# Reviewing a minibinder against a TldD/PmbA family protein

The target is a bacterial TldD/PmbA family protein, possibly a single domain of it. The binder is an 84-residue helical minibinder. Everything below, structures and binding outcomes alike, is a computational model's prediction; nothing has been measured.

Target sequence: MTALARNKINSLVRILKNKSSVEFKHDELYYQVFESSEGGYAINVYSSDARDEDGELIYSNMIDGGLCSGSARDAVTFML

Starting design: DRRIRRLLDVIDIFEALKPSYGEELRELKAALQALLEQPVSDEERKAVLQDVRTALQEILQEARREPGGETFWRRFLEALRRRQ

Computed backbone of the complex, before any changes:
């Protein structure tokens, strides 16, 4: 893992911990990571960065999803 | 609100493809319908929407892990595309 990739991951993890969610682009795919009230994380993966009027990625573009029970860092890297 | 109605549509698709999850999904629909009927703070609305989105993904992945779940998952994604 390169220092640049580590710095990006560290920044995303900080955002997730502070805001309970984070969105990012990686390898032409678009990711949303959400903290669950039950202590885990949900991940949505989209083929497009198209957004609705509220700034949310559009479910009809979703191509994958996942659940992560680990740390915020685990969740950010879970589907990469 | 368009965002709430879109989530309700997603839940309806799920319910149509997996009726056995109807009771679990009903709780999520009730939370969304309550937001449409009563004003709440922006902070409370955001929190409820995030909880619903998270719970929905949890239930989707649970259904996906069952026997035949990949067929369900594929059909769910196809139905989402048709609804746009």
């Amino acid at each position: 893992m390169t220092a640049l990739a580590r710095n990006k991951i560290n920044s995303l993890v900080r955002i997730l911990k502070n805001k309970s969610s984070v969105e990012f682009k990686h390898d032409e795919l678009y990711y949303q990571v959400f903290e669950s009230s039950e202590g885990g994380y949900a991940i949505n993966v989209y083929s497009s960065d198209a957004r609705d009027e509220d700034g949310e990625l559009i479910y009809s573009n979703m191509i994958d999803g996942g659940l992560c029970s680990g740390s915020a860092r685990d969740a950010v890297t879970f589907m990469l | 609100d368009r965002r709430i109605r879109r989530l309700l549509d997603v839940i309806d698709i799920f319910e149509a493809l997996k009726p056995s999850y109807g009771e679990e999904l009903r709780e999520l629909k009730a939370a969304l319908q309550a937001l449409l009927e009563q004003p709440v703070s922006d902070e409370e609305r955001k929190a409820v929407l995030q909880d619903v989105r998270t719970a929905l993904q949890e239930i989707l992945q649970e259904a996906r892990r069952e026997p035949g779940g990949e067929t369900f998952w594929r059909r769910f994604l196809e139905a989402l595309r048709r609804r746009q």

## The starting design and how it sits

The target site combines an acidic loop (D52, E53, D54, E56), a short helical stretch at Y59 and S60, and strands that include F34, I43, N44 and the run from I63 to L67.

Three parts of the binder meet it. Helix 1 sets arginines R2, R3 and R6 against the acidic loop, with L7 and V10 on target Y59. Helix 3 crosses the strands: Q50 and R53 lie near F34, Q61 and R64 near D64 to L67. Helix 4 adds W73 by D64 and G65, and L77 on M62 and I63. One blemish is binder D1, which sits close to target D54, acid near acid.

Each mutant below is compared with the template, meaning the best design so far.

## R64K

R64, on helix 3, makes a salt bridge with target D64, and its side chain also hydrogen-bonds to the backbone of G65. Lysine keeps the positive charge but has a simpler, single-nitrogen head.

The R64K mutant is expected to show weaker binding than the template, which stays as it is. The model finds no placement of the mutant it can trust, so there are no new contacts to read. A reasonable inference is that lysine is less able to serve both partners at once.

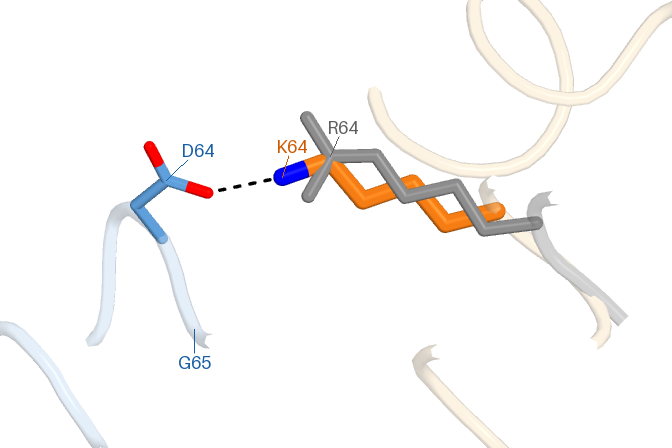
Close-up of R64K, with the old side chain in gray, the new one in orange and target residues D64 and G65 in blue. In every panel, a dashed line is a polar contact in that particular model; the description keeps to bonds found in a majority of the models.

## R3K, R64L and F76Y

This mutant makes three changes. R3 on helix 1 rests against target D54 and E56; R64 holds D64 and the backbone of G65; F76 on helix 4 has no steady contact with the target.

Scoring the trio suggests poorer predicted binding to the target, and the template stands. The pose is again too uncertain to interpret. Leucine cannot replace R64's charge, which may contribute, but the three changes cannot be separated.

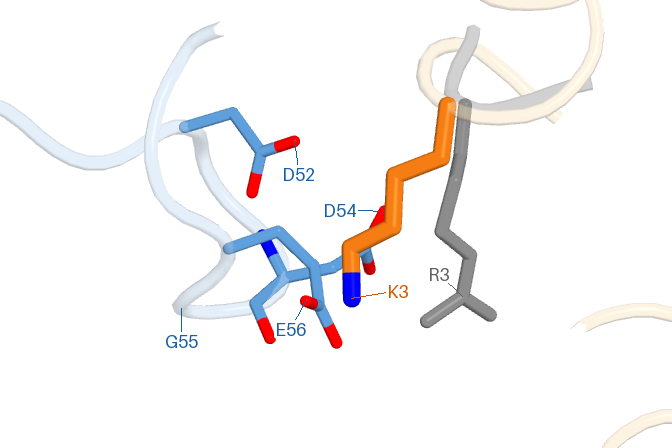
Close-up of R3K, laid onto the earlier design's pose, near target residues D52, D54, G55 and E56.

## R6K, Q50R and Q61F

R6 on helix 1 forms a salt bridge with target D52. On helix 3, Q50 hydrogen-bonds to the backbone of S20 and E35 and lies on F34, while Q61 hydrogen-bonds to the backbone of G65 and covers G65, G66 and L67. All three are changed together.

Scored as a set, the verdict is a predicted loss, and the template is kept. Without a dependable pose, the contacts cannot say which change is responsible. In particular, this is not a clean test of phenylalanine at 61.

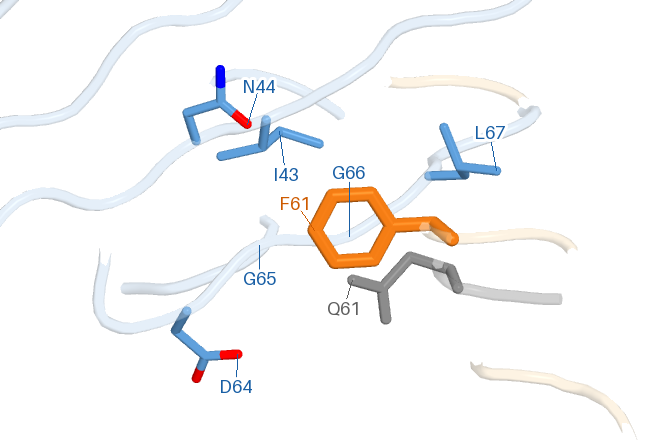
Close-up of Q61F with target residues I43, N44, D64, G65, G66 and L67.

## L77Y

L77 on helix 4 sits against target M62 and I63, a greasy patch that matches its own character. Tyrosine is larger and brings a hydroxyl group.

There is reason to expect that L77Y makes predicted binding to the target weaker, so the template does not move. The model offers no reliable arrangement for the new side chain. Perhaps the added bulk and polarity suit this nonpolar spot poorly.

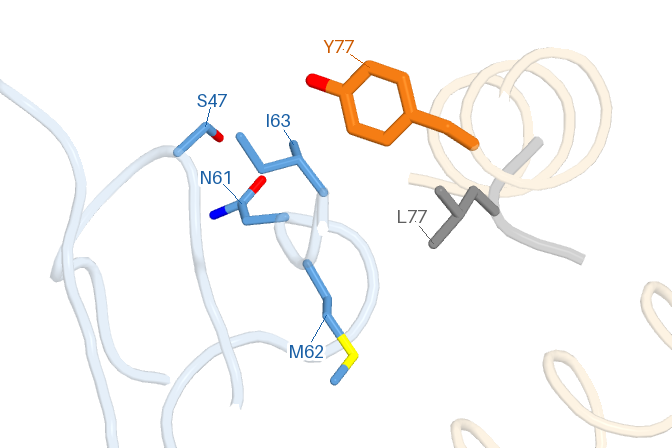
Close-up of L77Y with target residues S47, N61, M62 and I63.

## I4V, A55R and W73F

Two of these three positions, I4 on helix 1 and A55 on helix 3, have no steady target contact. The third, W73 on helix 4, lies against target D64 and G65.

The combined mutant is expected to show stronger binding than the template, and all three changes are carried forward. V4 and R55 still make no steady contact, and F73 keeps D64 but gives up G65. The interface therefore gains nothing visible at these positions, and the contacts do not explain the improvement or assign it to any one change.

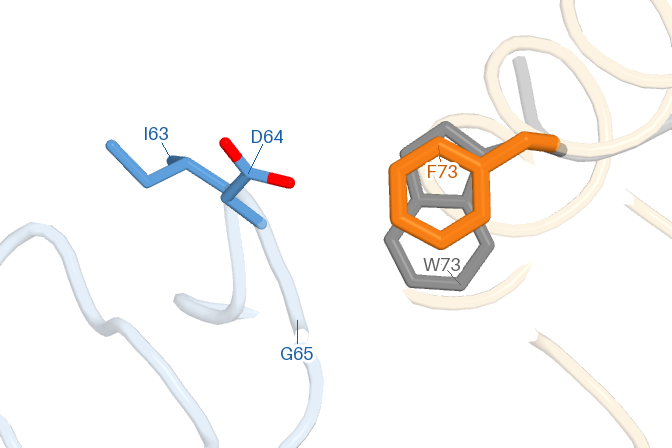
Close-up of W73F with target residues I63, D64 and G65.

## R2K

In the new template, R2 on helix 1 lies along target E53 and forms salt bridges with both E53 and D54.

Scoring R2K suggests poorer predicted binding to the target, and R2 stays. K2 keeps E53 but loses the bridge to D54. New contacts elsewhere, T54 on F34 and a hydrogen bond from Q84 to S60, do not make up for it in the model. The likely reason is that arginine's broader charged group can engage two acids where lysine holds one.

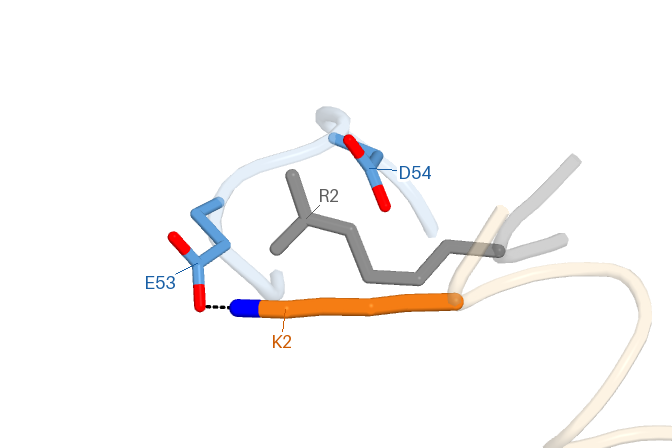
Close-up of R2K with target residues E53 and D54.

## L80V

L80 on helix 4 rests on target Y59. Valine is also nonpolar, but shorter.

Scored L80V. Verdict: neutral, with predicted binding about level, so the template keeps its leucine. V80 touches both Y59 and S60, and F76 now reaches Y59, while R6 no longer lies against D52. Small gains and a small loss may roughly cancel.

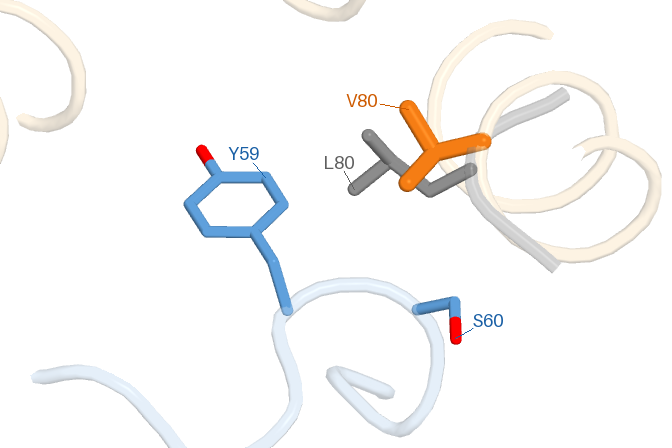
Close-up of L80V with target residues Y59 and S60.

## L49Y and Q61F

Two helix 3 changes come together here. L49 has no steady target contact. Q61 hydrogen-bonds to the backbone of G65 and lies on G66 and L67.

There is reason to expect that the pair makes predicted binding to the target stronger, and both changes join the template. Y49 now meets E56, and F61 spreads over I43, G65, G66 and L67. R53 also gains hydrogen bonds to Y46 and to the backbone of L57, while R6, Q50 and T54 each lose a packing contact. A plausible reading is that two aromatic rings add contact area, though this mutant cannot say how much each contributes.

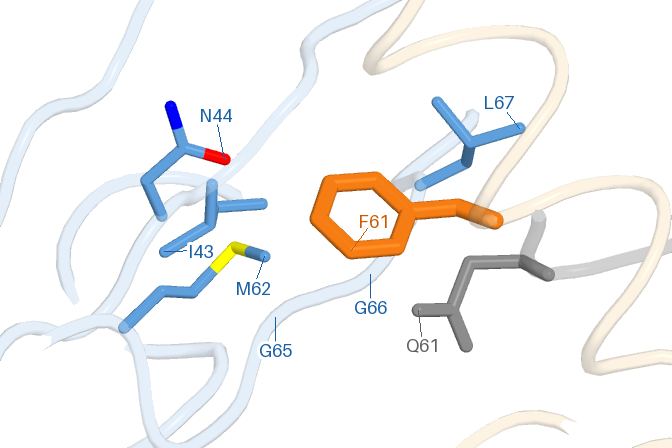
Close-up of Q61F with target residues I43, N44, M62, G65, G66 and L67.

## Y49M

This change tests position 49 alone. Y49 lies against target E56; methionine is flexible and nonpolar, without a ring or hydroxyl.

The Y49M mutant is expected to show far weaker binding than the template, so Y49 stays. M49 makes only glancing contact with D54. The helix 1 arginines also shift: R3 trades its bridge to E56 for one to D54, and R6 loses its bridges to D52 and D54. R45 picks up D54, evidently without compensating. Losing the tyrosine seems to cost its own contact and unsettle the charged pairs nearby.

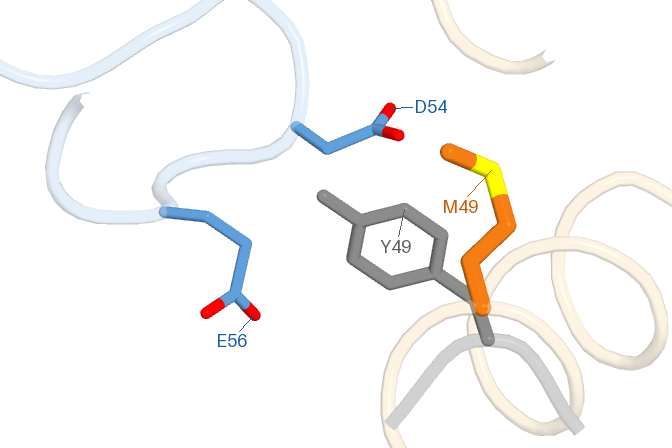
Close-up of Y49M with target residues D54 and E56.

## T54H, F61H and R64K

All three positions are on helix 3. T54 touches target F34, F61 covers I43, G65, G66 and L67, and R64 holds D64 and the backbone of G65.

Scoring the trio suggests poorer predicted binding to the target, and the template is unchanged. H54 still meets F34. H61 gains hydrogen bonds to N44 and the backbone of I43 while keeping G65, G66 and L67. K64 keeps the D64 bridge but loses the G65 hydrogen bond. That loss may matter, as may the more polar ring at 61, but the blame cannot be divided.

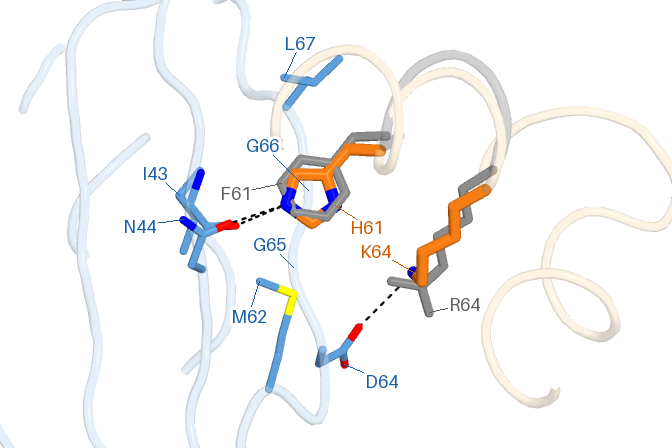
Close-up of F61H and R64K with target residues I43, N44, M62, D64, G65, G66 and L67.

## L80V on the current template

The same change is made again, now with Y49 and F61 in place. L80 here already touches both Y59 and S60.

Scored L80V. Verdict: a predicted gain, and V80 is carried forward. V80 touches the same two residues as the leucine did. Around it, Q57 gains M62, while R6 loses D54, R53 loses its bridge to E56 and L60 leaves M62. The contacts do not account for the improvement; the different result from before suggests that the surroundings matter.

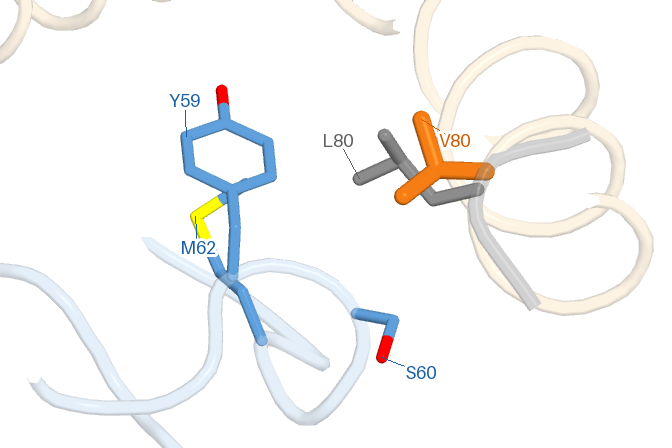
Close-up of L80V with target residues Y59, S60 and M62.

## T54R

T54 on helix 3 makes a small contact with target F34. Arginine is much longer and positively charged.

There is reason to expect that T54R makes predicted binding to the target stronger, and R54 enters the template. It still lies on F34. Elsewhere, R81 gains a hydrogen bond to the backbone of M62, and E58 loses one to S36. The longer side chain probably offers more surface to the aromatic ring.

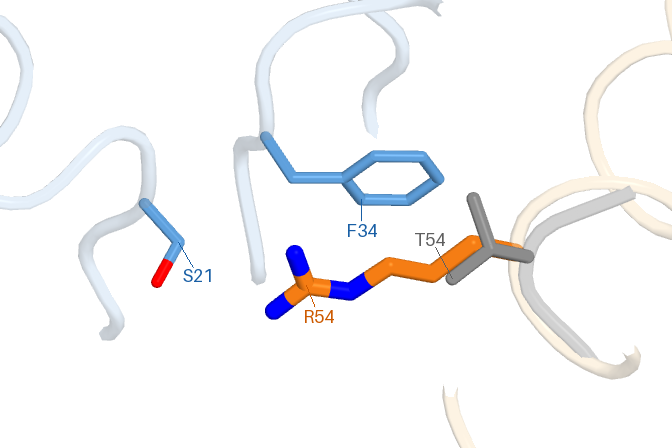
Close-up of T54R with target residues S21 and F34.

## R6W

R6 on helix 1 bridges target D52 and E53. Tryptophan swaps that charge for a large aromatic ring.

The R6W mutant is expected to show weaker binding than the template, so R6 remains. W6 turns to Y59, and both acids lose their bridge to position 6. R2 also loses E53, and R3 moves from E56 to D54. Contact with Y59 apparently does not repay the lost charge pairing beside such an acidic loop.

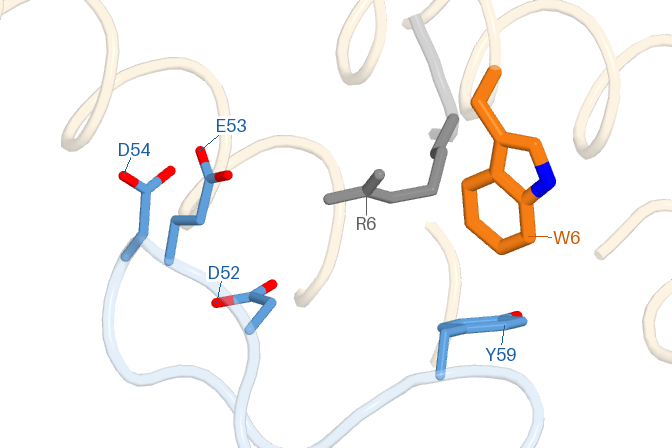
Close-up of R6W with target residues D52, E53, D54 and Y59.

## F61V

This change tests position 61 alone. F61 covers target I43, N44, G65, G66 and L67; valine is nonpolar but much smaller.

Scoring F61V suggests far poorer predicted binding to the target, and F61 is kept. V61 still reaches G65, G66 and L67 but not I43 or N44. Hydrogen bonds from R53 to Y46, Q57 to Y59 and R64 to the G65 backbone also disappear. Valine is probably too small to span the surface the ring covers.

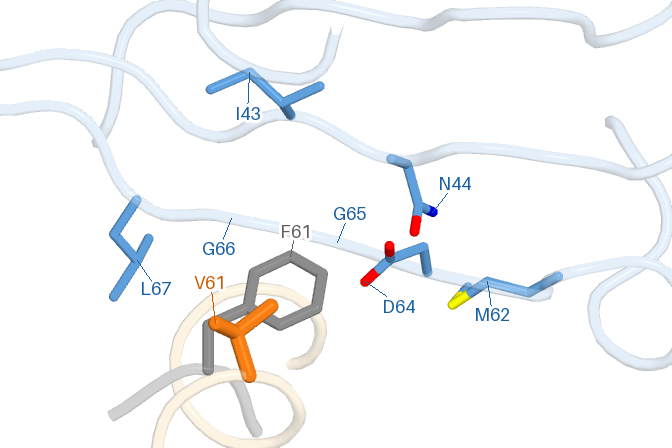
Close-up of F61V with target residues I43, N44, M62, D64, G65, G66 and L67.

## V10I, R45Y and E62R

V10 on helix 1 sits on target Y59. On helix 3, R45 has no steady target contact and E62 only grazes L67.

Scored together, the verdict is neutral: predicted binding is about the same, and none of the changes is adopted. I10 stays on Y59, Y45 remains without steady contact, and R62 forms a salt bridge with target E38. Binder E24 now sits near E38, like charge beside like charge, which may offset some of the benefit.

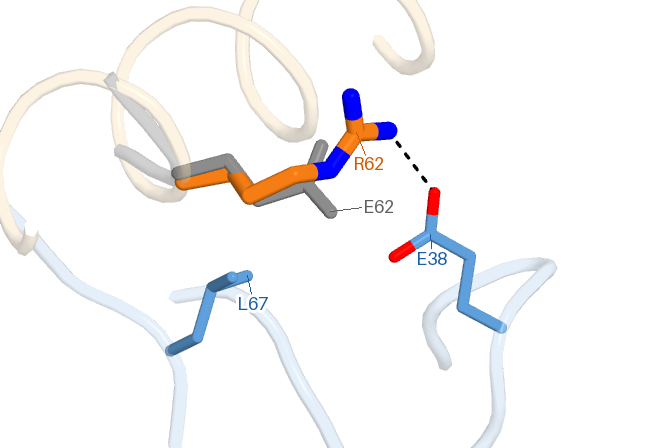
Close-up of E62R with target residues E38 and L67.

## L7F and E62R

L7 on helix 1 packs against target Y59, and E62 again has only its slight touch on L67.

There is reason to expect that this pair makes predicted binding to the target neither stronger nor weaker, and the template stays. F7 keeps Y59 and R62 again bridges E38. However, R6 loses its bridge to D52, R2 leaves E53, and binder E58 comes close to E38. The new charge pair may simply be balanced by those losses.

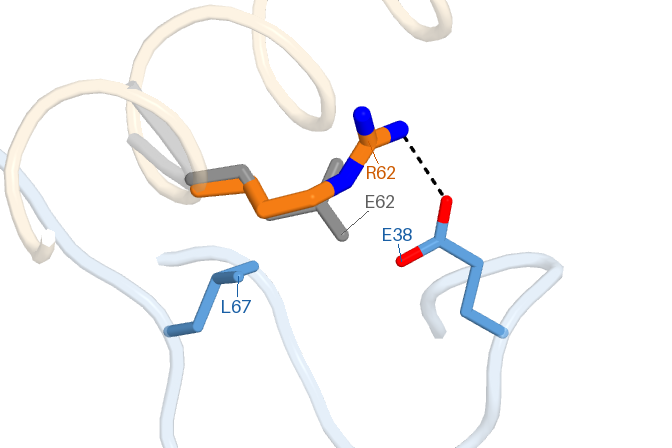
Close-up of E62R, from the mutant that also carries L7F, with target residues E38 and L67.

## R53M

R53 on helix 3 hydrogen-bonds to target Y46 and to the backbone of L57, and lies against Y59. Methionine is also long and flexible but carries no charge.

The R53M mutant is expected to show weaker binding than the template, so R53 is retained. M53 keeps only Y59. L56 also leaves Y59, and R81 loses the M62 backbone. The likely reason is that methionine cannot replace arginine's hydrogen bonds.

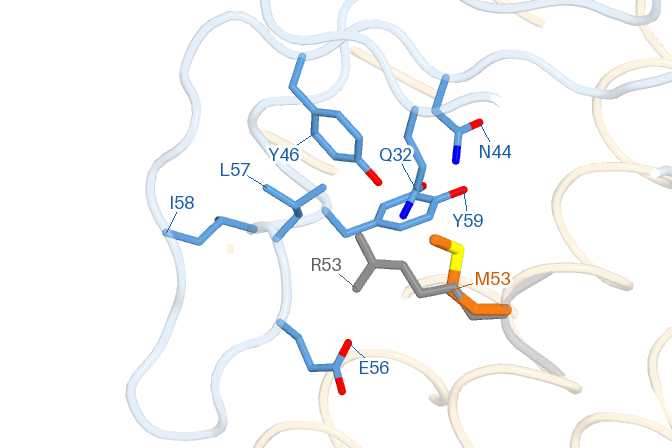
Close-up of R53M with target residues Q32, N44, Y46, E56, L57, I58 and Y59.

## The best design

The best design is the T54R mutant, which also carries I4V, A55R, W73F, L49Y, Q61F and L80V. Its predicted binding is far better than the starting design's, and the model is confident of its interface.

Best design: DRRVRRLLDVIDIFEALKPSYGEELRELKAALQALLEQPVSDEERKAVYQDVRRRLQEILFEARREPGGETFFRRFLEAVRRRQ

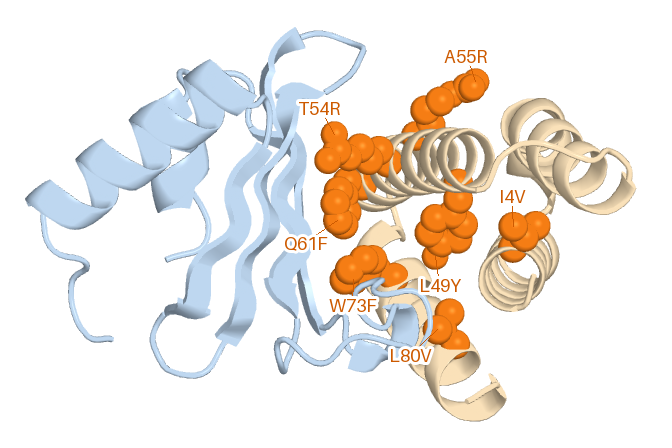
The whole final complex, with the target in pale blue, the binder in pale orange and the side chains that differ from the start as orange spheres.

## What this target wants from a binder

The predictions favor a helix 3 with a broad aromatic at 61, lying over I43, N44 and G65 to L67. Valine there carries a large predicted cost, and histidine appears only in a losing combination. Phenylalanine also sat in one early losing set, so its surroundings count. Tyrosine at 49, beside E56, looks equally important, since methionine alone is predicted to be far worse.

The acidic loop calls for arginines on helix 1. R2 and R6 are each supported by a single change that weakens predicted binding, lysine at 2 and tryptophan at 6. The case for R3 is less certain, because it was changed only in company. On helix 3, R64 serves D64 and the G65 backbone, and lysine alone is predicted to be worse. R53 seems to need its hydrogen bonds as well as its length, and arginine at 54 appears to suit F34 better than threonine.

Around Y59, M62 and I63, the predictions favor nonpolar side chains. L77 should not become tyrosine, and valine at 80 helps only on the later template. Positions 7 and 10 seem to tolerate a larger nonpolar residue, and 62 an arginine, though each was tried only in combination. The benefit of the I4V, A55R and W73F set is plain in the model but unassigned.

What to avoid, then, is trimming the ring at 61, losing the tyrosine at 49, or treating lysine as equivalent to arginine where one side chain serves two partners.